Designing a nanobody against a Pyrobaculum exosome subunit

The target is an exosome subunit from Pyrobaculum, or possibly one domain of it.

Target sequence: MRCRYVEISVIIHATESLERVLEALRNFFGPLPIVVEVYEGHHGNPIYLATSYVEDCDGLLDKLCAAFSREVPASRGEGEGLYYLRLDKQALARGQVRAVDHDDVVRLKIRTKGDLCTG

Starting nanobody, numbered sequentially along the chain: QVQLVESGGGLVQPRGSLRLSCAASGFTSRIFWMSWYRQAPGKEREMVSTIGSSGSDINYSDSVKGRFTISRDNAKNTVYLHMNSLKPEDTAVYYCNAVAIGENPWGQGTQVTVSS

Predicted starting complex, target first:
């Protein structure tokens, strides 16, 4: 087993449908136990933080590596096999994997044995 | 063509402060992450801090959390590492790294030495 776990997080704003975003996560990642926390934004509007934890994630790594032609634009974290990745939230809702340079993202923290993508 | 140029290293006393800079140039694709790593004598290169392209998604190693701050000036395409409460254990060559499409270049490094 190459993939130890993936932590998934996404910020969901008051202008978005919470249920639609959660459904998009489950459609892409499969069944997830999702924890939703509610925070107050600058203007008193609710901000939701949805988080989940996935084990047995080799298939997800294969999806990510294929989508980026084995050059996943992830940052390395502390220690061996820790990676940070930001995916386009809207593209993911359509079943597409795309890296972005803006903040409308699904965040992944990935722990592996060895390199993120192999041979 | 693509380059990362570090600056700001030097000799500093314990509990002192230092500011490192890394200027990125020559990139034609988007830079998704900029990061600082360090390598002390006899040790492997280790992550210090990383920051996402928008200036968000900041991560620190446990050894520097609360003492170091990473920041980014997108107009200058430059990342900074503000190092406070420096310890002898922070002595290392500090390297800048960027992650872009098809490119993951490193800078040449800048020496930070913390001596009592």
């Amino acid at each position: 087993m190459r993939c130890r776990y993936v932590e998934i997080s996404v910020i969901i704003h008051a202008t978005e449908s919470l249920e639609r975003v959660l459904e998009a996560l489950r459609n892409f990642f499969g069944p997830l136990p999702i924890v939703v926390e509610v925070y107050e934004g600058h203007h008193g509007n609710p901000i939701y933080l949805a988080t989940s934890y996935v084990e047995d994630c080799d298939g997800l790594l294969d999806k990510l590596c294929a989508a980026f032609s084995r050059e996943v634009p992830a940052s390395r974290g502390e220690g061996e096999g820790l990676y940070y990745l930001r995916l386009d939230k809207q593209a993911l809702a359509r079943g597409q994997v795309r890296a972005v340079d803006h903040d409308d993202v699904v965040r992944l923290k990935i722990r592996t044995k060895g390199d993120l993508c192999t041979g | 063509q693509v380059q990362l140029v570090e600056s700001g290293g030097g000799l500093v006393q314990p509990r002192g402060s230092l500011r490192l800079s890394c200027a990125a140039s020559g990139f034609t694709s988007r830079i998704f992450w900029m990061s600082w790593y360090r390598q002390a004598p006899g040790k492997e290169r280790e992550m210090v801090s990383t920051i996402g392209s928008s200036g968000s998604d900041i991560n620190y190693s446990d050894s520097v959390k609360g003492r170091f701050t990473i920041s980014r000036d997108n107009a200058k395409n430059t990342v900074y590492l503000h190092m406070n409460s420096l310890k002898p254990e922070d002595t290392a060559v500090y390297y800048c790294n960027a992650v872009a499409i098809g490119e993951n270049p490193w800078g040449q490094g800048t020496q930070v030495t913390v001596s009592s």

All structures here are computed, and every effect on binding comes from a calculated interface score rather than an experiment.

The first variant, G52Q+D57Y, ranks far lower than the starting design. Both positions lie in the binder's CDR2. In the starting model, G52 only grazes target R86, while D57 forms salt bridges with target R86 and R107. Tyrosine removes that negative charge, and glutamine adds bulk where there was no side chain. The variant cannot be placed reliably on the target, so its new contacts are unknown, and neither substitution can be blamed alone.

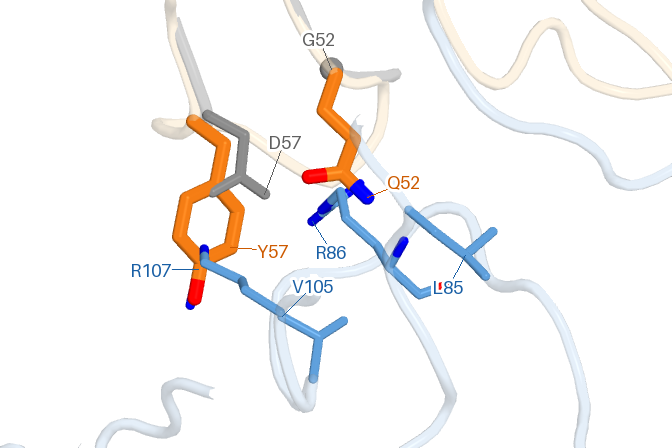
G52Q+D57Y is overlaid on the earlier pose near target R86 and R107, with old side chains gray, new ones orange and target residues blue. Throughout, dashed lines are the polar contacts of just the one model drawn; some don't hold up in repeat predictions, and the text doesn't count them.

S35H+S53N is predicted to impair binding greatly. The binder's S35, in CDR1, hydrogen bonds to target S75. Its S53, in CDR2, lies against target D101 and hydrogen bonds to that residue's backbone and to R86. Histidine and asparagine can also form hydrogen bonds, but both are larger than serine and may not fit. No dependable binding mode emerges to show which matters.

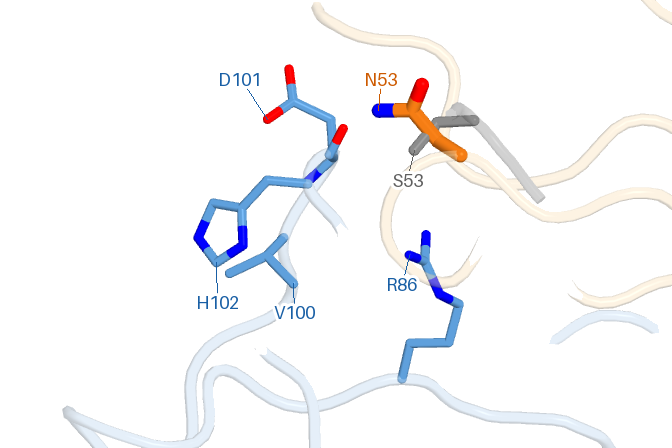
S53N is overlaid on the earlier pose beside target R86, V100 and D101.

S56W, in CDR2, is far inferior to the starting design by the score. The binder's serine hydrogen bonds to target D103, a loop residue. Tryptophan replaces the small hydroxyl with a large ring system, which plausibly breaks that bond and crowds the neighborhood, though the model is too uncertain to confirm this.

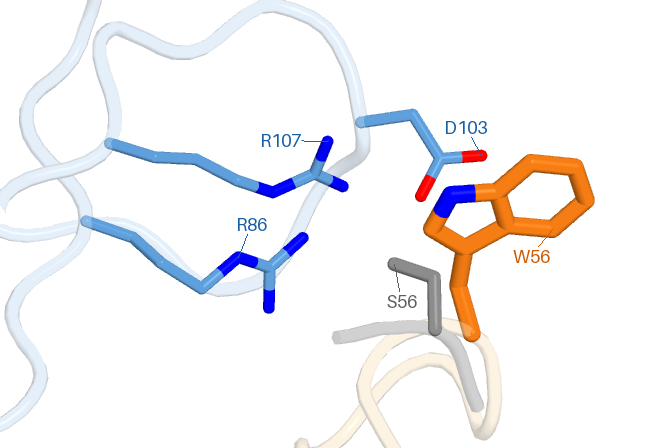
S56W is shown with target R86, D103 and R107.

With R30K, the design ranks higher, and this variant becomes the running best. The binder's R30, in CDR1, rests against target D101 and forms a salt bridge with it, and lysine does the same. A positive side chain is a natural partner for this aspartate, but the contacts do not explain why lysine is preferred.

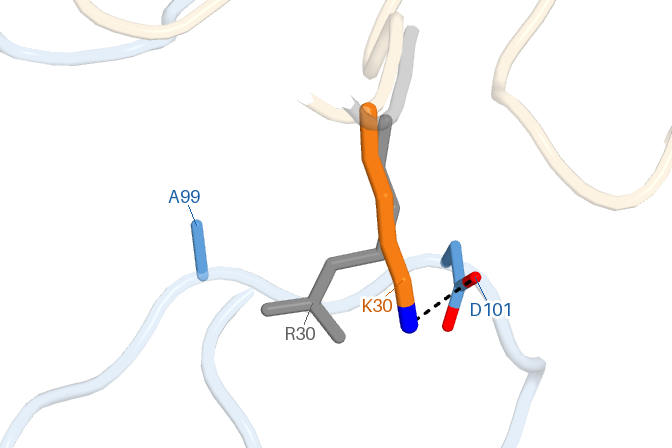
R30K is shown with target A99 and D101.

W33F+S56D ranks far below the running best. The binder's W33, in CDR1, hydrogen bonds to the backbone of target P73 and lies across loop residues A74 and S75 and strand residues Y84, L85 and R86. Phenylalanine is smaller and lacks the ring NH that can donate a hydrogen bond. Meanwhile, aspartate at binder position 56 would bring a negative charge toward target D103, the serine's former partner. Either could be costly, and the unreliable model cannot separate them.

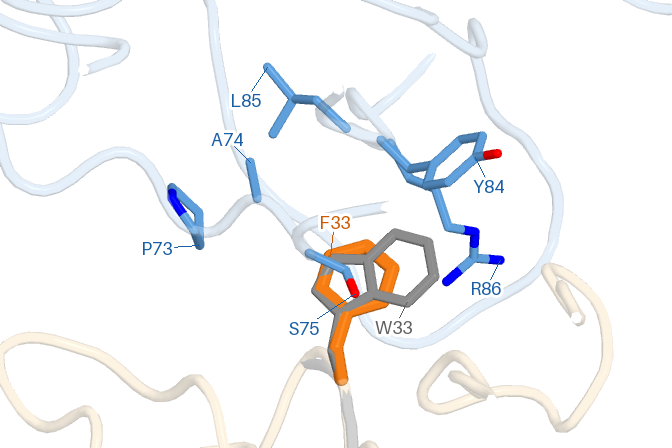
W33F is overlaid on the earlier pose among target P73, A74, S75, Y84, L85 and R86.

D57N alone is predicted to impair binding severely, leaving no trustworthy placement on the target. This is an informative comparison, because asparagine has nearly the shape of aspartate but no charge. The binder's D57 sits near target D103, a like charge, so neutralizing it might seem helpful. The result suggests that the salt bridges to target R86 and R107 outweigh that repulsion.

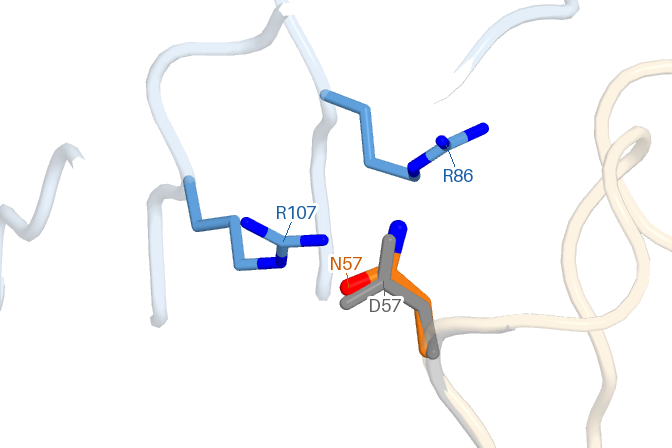
D57N is overlaid on the earlier pose next to target R86 and R107.

By the score, W33I is far inferior to the running best. Isoleucine keeps the binder position hydrophobic, but it offers neither a broad, flat ring to cover the target surface around S75 and Y84 nor a donor for the P73 backbone. The variant finds no convincing fit, which suggests that hydrophobicity alone is insufficient here.

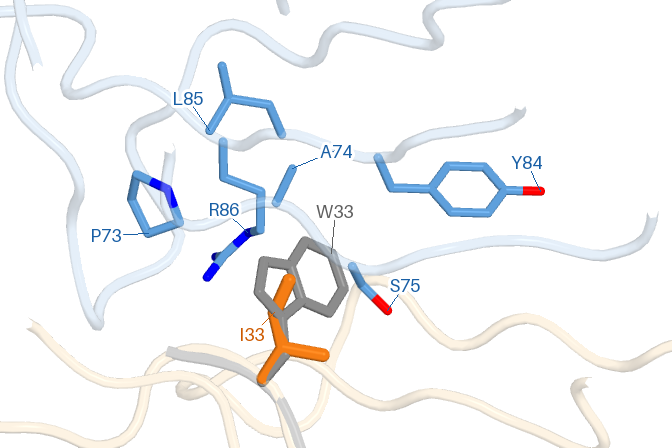
W33I is overlaid on the earlier pose among target P73, S75, Y84 and R86.

F32P+I101T also ranks much lower. In the running best, the binder's F32, in CDR1, nestles against target P73, A99 and V100, a nonpolar patch formed by loops. The binder's I101, in CDR3, touches P73 as well. Proline removes the aromatic ring and constrains the backbone, while threonine is smaller and more polar than isoleucine. With both changed and the binding mode uncertain, the loss cannot be assigned to either.

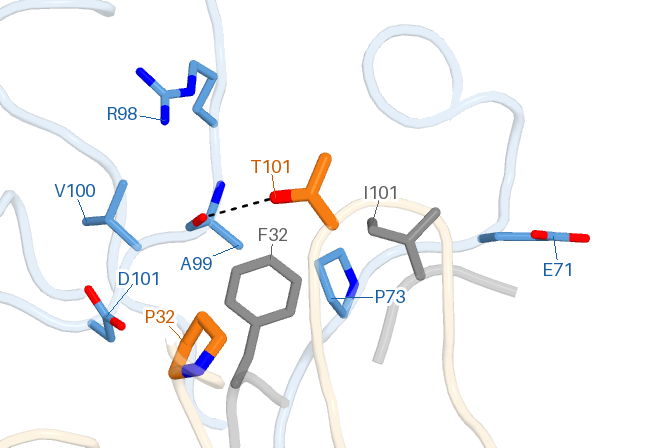
F32P+I101T is shown with target E71, P73, A99 and V100.

For D57F, the prediction is greatly impaired binding, with no reliable docking arrangement. Aromatic rings can stack against arginines, so phenylalanine is chemically reasonable beside target R86 and R107. Here, however, a ring appears to be a poor substitute for the binder's carboxylate and its salt bridges.

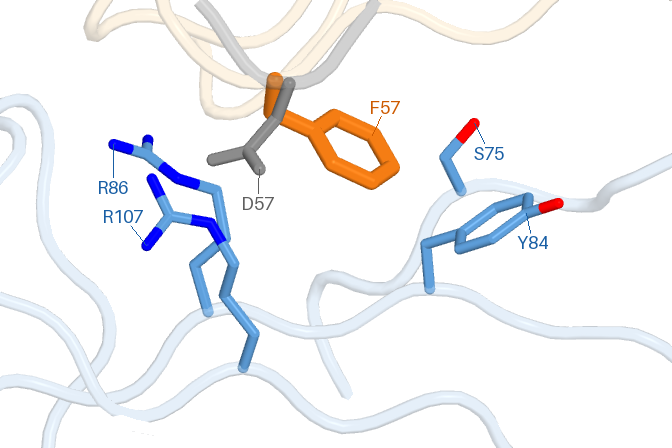
D57F is overlaid on the earlier pose near target Y84, R86 and R107.

I101E is predicted to improve binding and joins R30K in the running best. The binder's isoleucine touched target P73, whereas the glutamate makes no consistent contact with the target. Elsewhere, the model loses the salt bridge from binder K30 to target D101 and the hydrogen bond from binder S53 to target R86. These contact changes do not account for the gain. They do suggest that this CDR3 position need not touch P73.

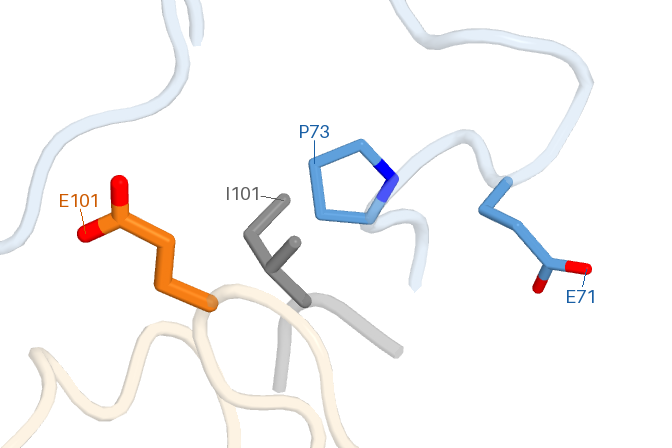
I101E is shown with target E71 and P73.

F32K ranks far lower than the new running best, and its position on the target is unresolved. Lysine might be expected to reach target D101 nearby, but the binder's phenylalanine lies against P73, A99 and V100. The likely problem is that a flexible, charged side chain covers this nonpolar patch poorly and is costly to shield from water.

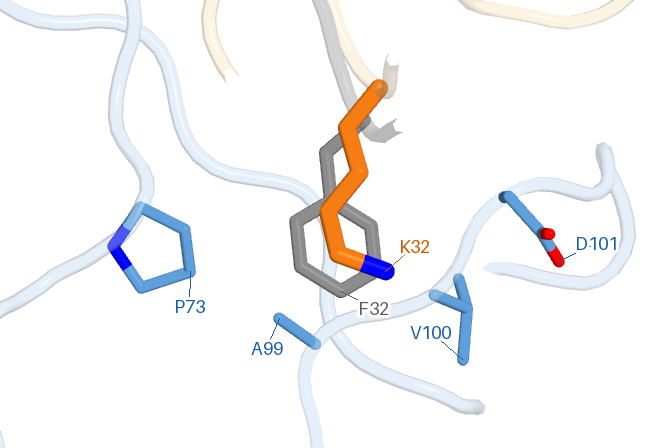
F32K is shown with target P73, A99, V100 and D101.

Tried again, now with the binder's E101 in place, W33I remains far inferior by the score. The tryptophan it replaces still bonds to the target's P73 backbone and spans the adjoining loop and strand, and the variant again has no credible binding mode. The apparent need for tryptophan therefore holds in both backgrounds.

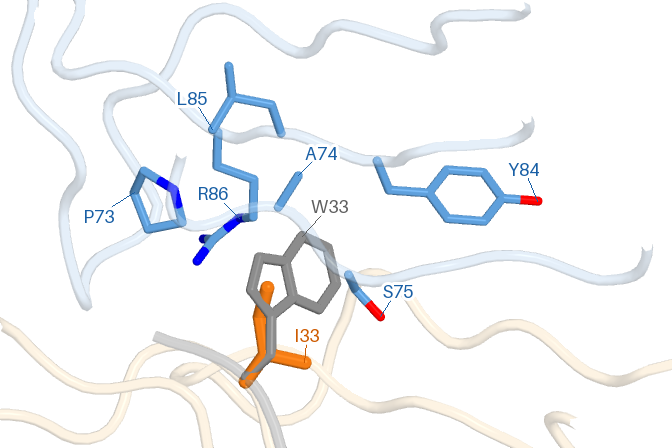
W33I is overlaid on the earlier pose beside target P73, A74, S75, Y84, L85 and R86.

D57G is predicted to impair binding sharply. Glycine removes the binder side chain that pairs with target R86 and R107, and the model loses any well-defined placement. Because glycine adds no bulk, crowding cannot explain every loss at this position. What glycine shares with asparagine, phenylalanine and tyrosine is the absence of negative charge, the most likely common cause.

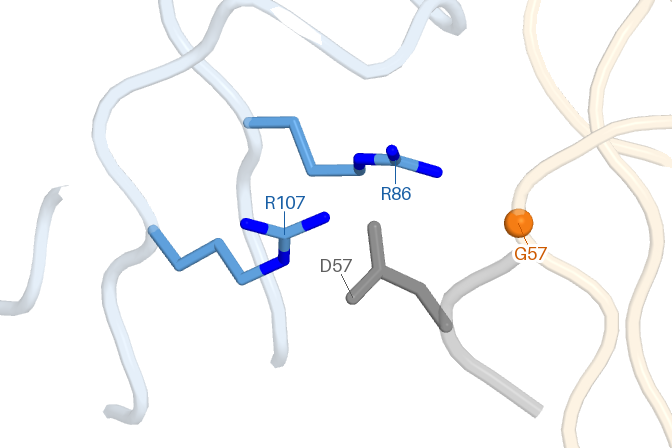
D57G is shown with target R86 and R107.

The pair F32Y+W33F ranks far beneath the running best, although both binder residues stay aromatic. Tyrosine brings a hydroxyl toward the nonpolar patch of target P73, A99 and V100, and phenylalanine gives up tryptophan's hydrogen bond to the P73 backbone. The modelled complex is too doubtful to inspect. The outcome fits the other losses at position 33, but it cannot tell us whether F32Y alone would be tolerated.

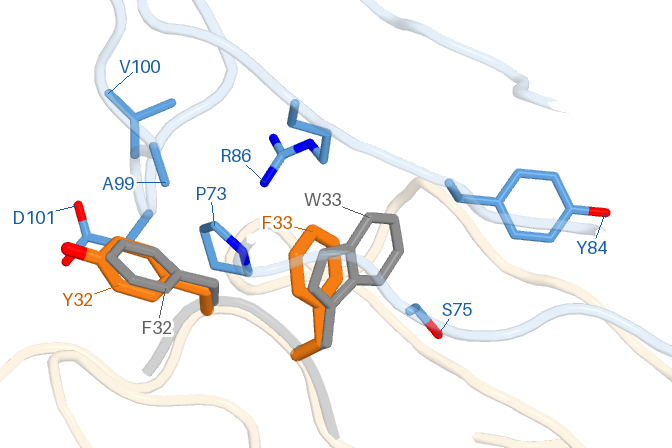
F32Y+W33F is overlaid on the earlier pose near target P73, Y84, R86, A99 and V100.

F32L+S53A is superior by the score, and both substitutions are carried into the running best. The binder's L32 keeps the contacts with target P73, A99 and V100 and also touches D101, so the patch apparently accepts a nonpolar side chain without a ring. The binder's A53 still rests against target D101 but no longer hydrogen bonds to its backbone. Elsewhere, the salt bridge between binder K30 and target D101 returns, while binder S54 loses its hydrogen bond to target R86. A better fit around D101 may underlie the gain, but neither substitution is tested alone, so the credit belongs to the pair.

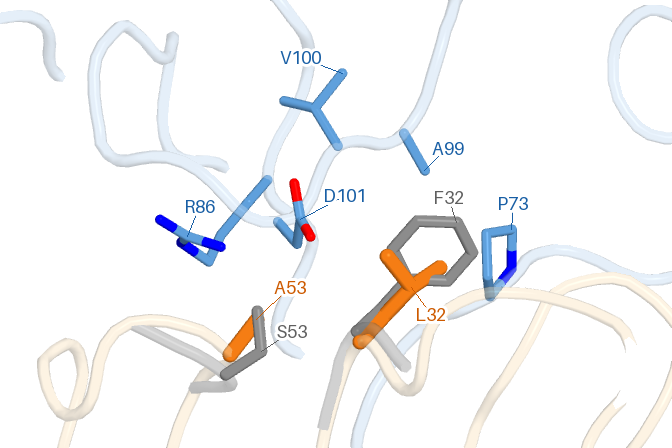
F32L+S53A is shown with target P73, R86, A99, V100 and D101.

K30Y ranks lower than the running best. The binder's tyrosine still leans on target D101 but cannot form lysine's salt bridge, and binder L32 loses its contact with D101 too. This suggests that a positive charge helps here. The penalty is milder than those at positions 33 and 57, consistent with the earlier gain from I101E despite the loss of this same bridge.

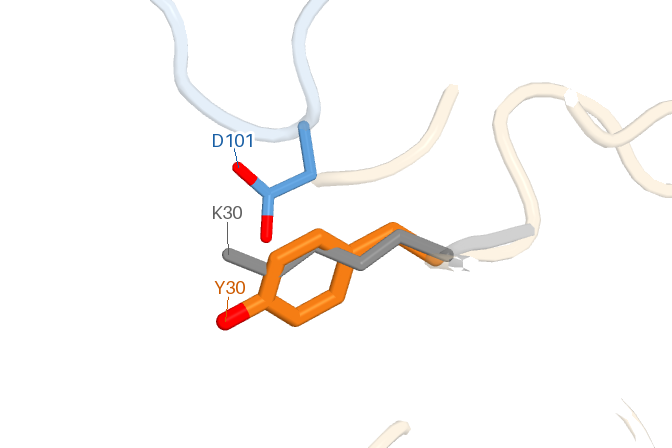
K30Y is shown with target D101.

N59M is predicted to impair binding substantially. The binder's N59, in CDR2, lies against target Y84 and hydrogen bonds to it. Methionine could still touch the ring, but it is longer and lacks the polar amide. The lost hydrogen bond is a plausible cause, although the variant is not positioned reliably enough to check.

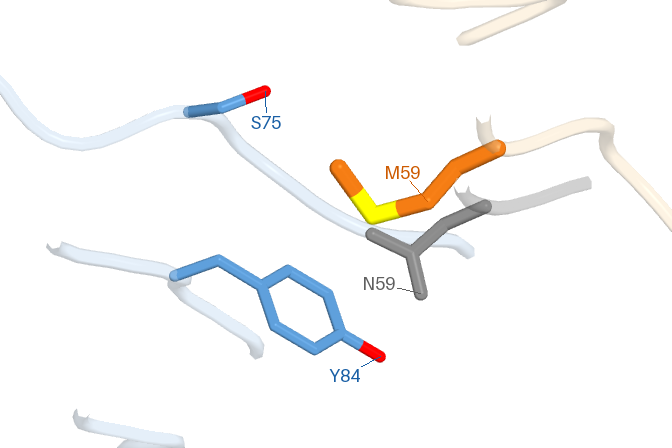
N59M is shown with target S75 and Y84.

The best design overall is R30K+F32L+S53A+I101E. It ranks far higher than the starting nanobody, and its interface is predicted with confidence.

Final sequence: QVQLVESGGGLVQPRGSLRLSCAASGFTSKILWMSWYRQAPGKEREMVSTIGASGSDINYSDSVKGRFTISRDNAKNTVYLHMNSLKPEDTAVYYCNAVAEGENPWGQGTQVTVSS

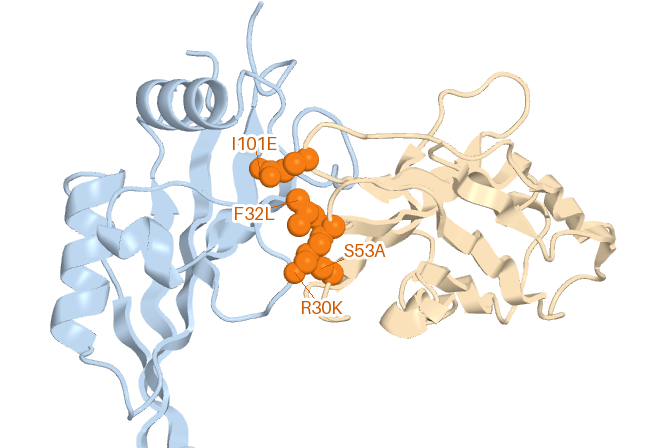
The final complex is shown with the target pale blue, the binder pale orange and the side chains that differ from the start as orange spheres.

For this target, the predictions favor an interface built on binder W33 and D57. Position 33 calls for tryptophan, which covers the target's A74, S75 and Y84 to R86 while bonding to the P73 backbone. Position 57 calls for a negative charge facing target R86 and R107. Around them, the favored binder has a nonpolar residue such as leucine at 32 against target P73, A99 and V100, a positive residue at 30 for target D101, preferably lysine, and a small residue at 53. It keeps serine at 56 for target D103 and asparagine at 59 for target Y84, and carries glutamate at 101 for reasons the contacts leave open.

The final model also has binder S35 and T50 bonding to target S75, binder S54 to target D103, binder V99 touching target P73, and framework residues M47, S61 and D62 meeting the target loop around E78, though none of these is tested alone. The predictions argue against replacing the binder's W33, neutralizing D57, putting lysine at 32, or exchanging the small polar residues at 56 and 59 for larger hydrophobic ones.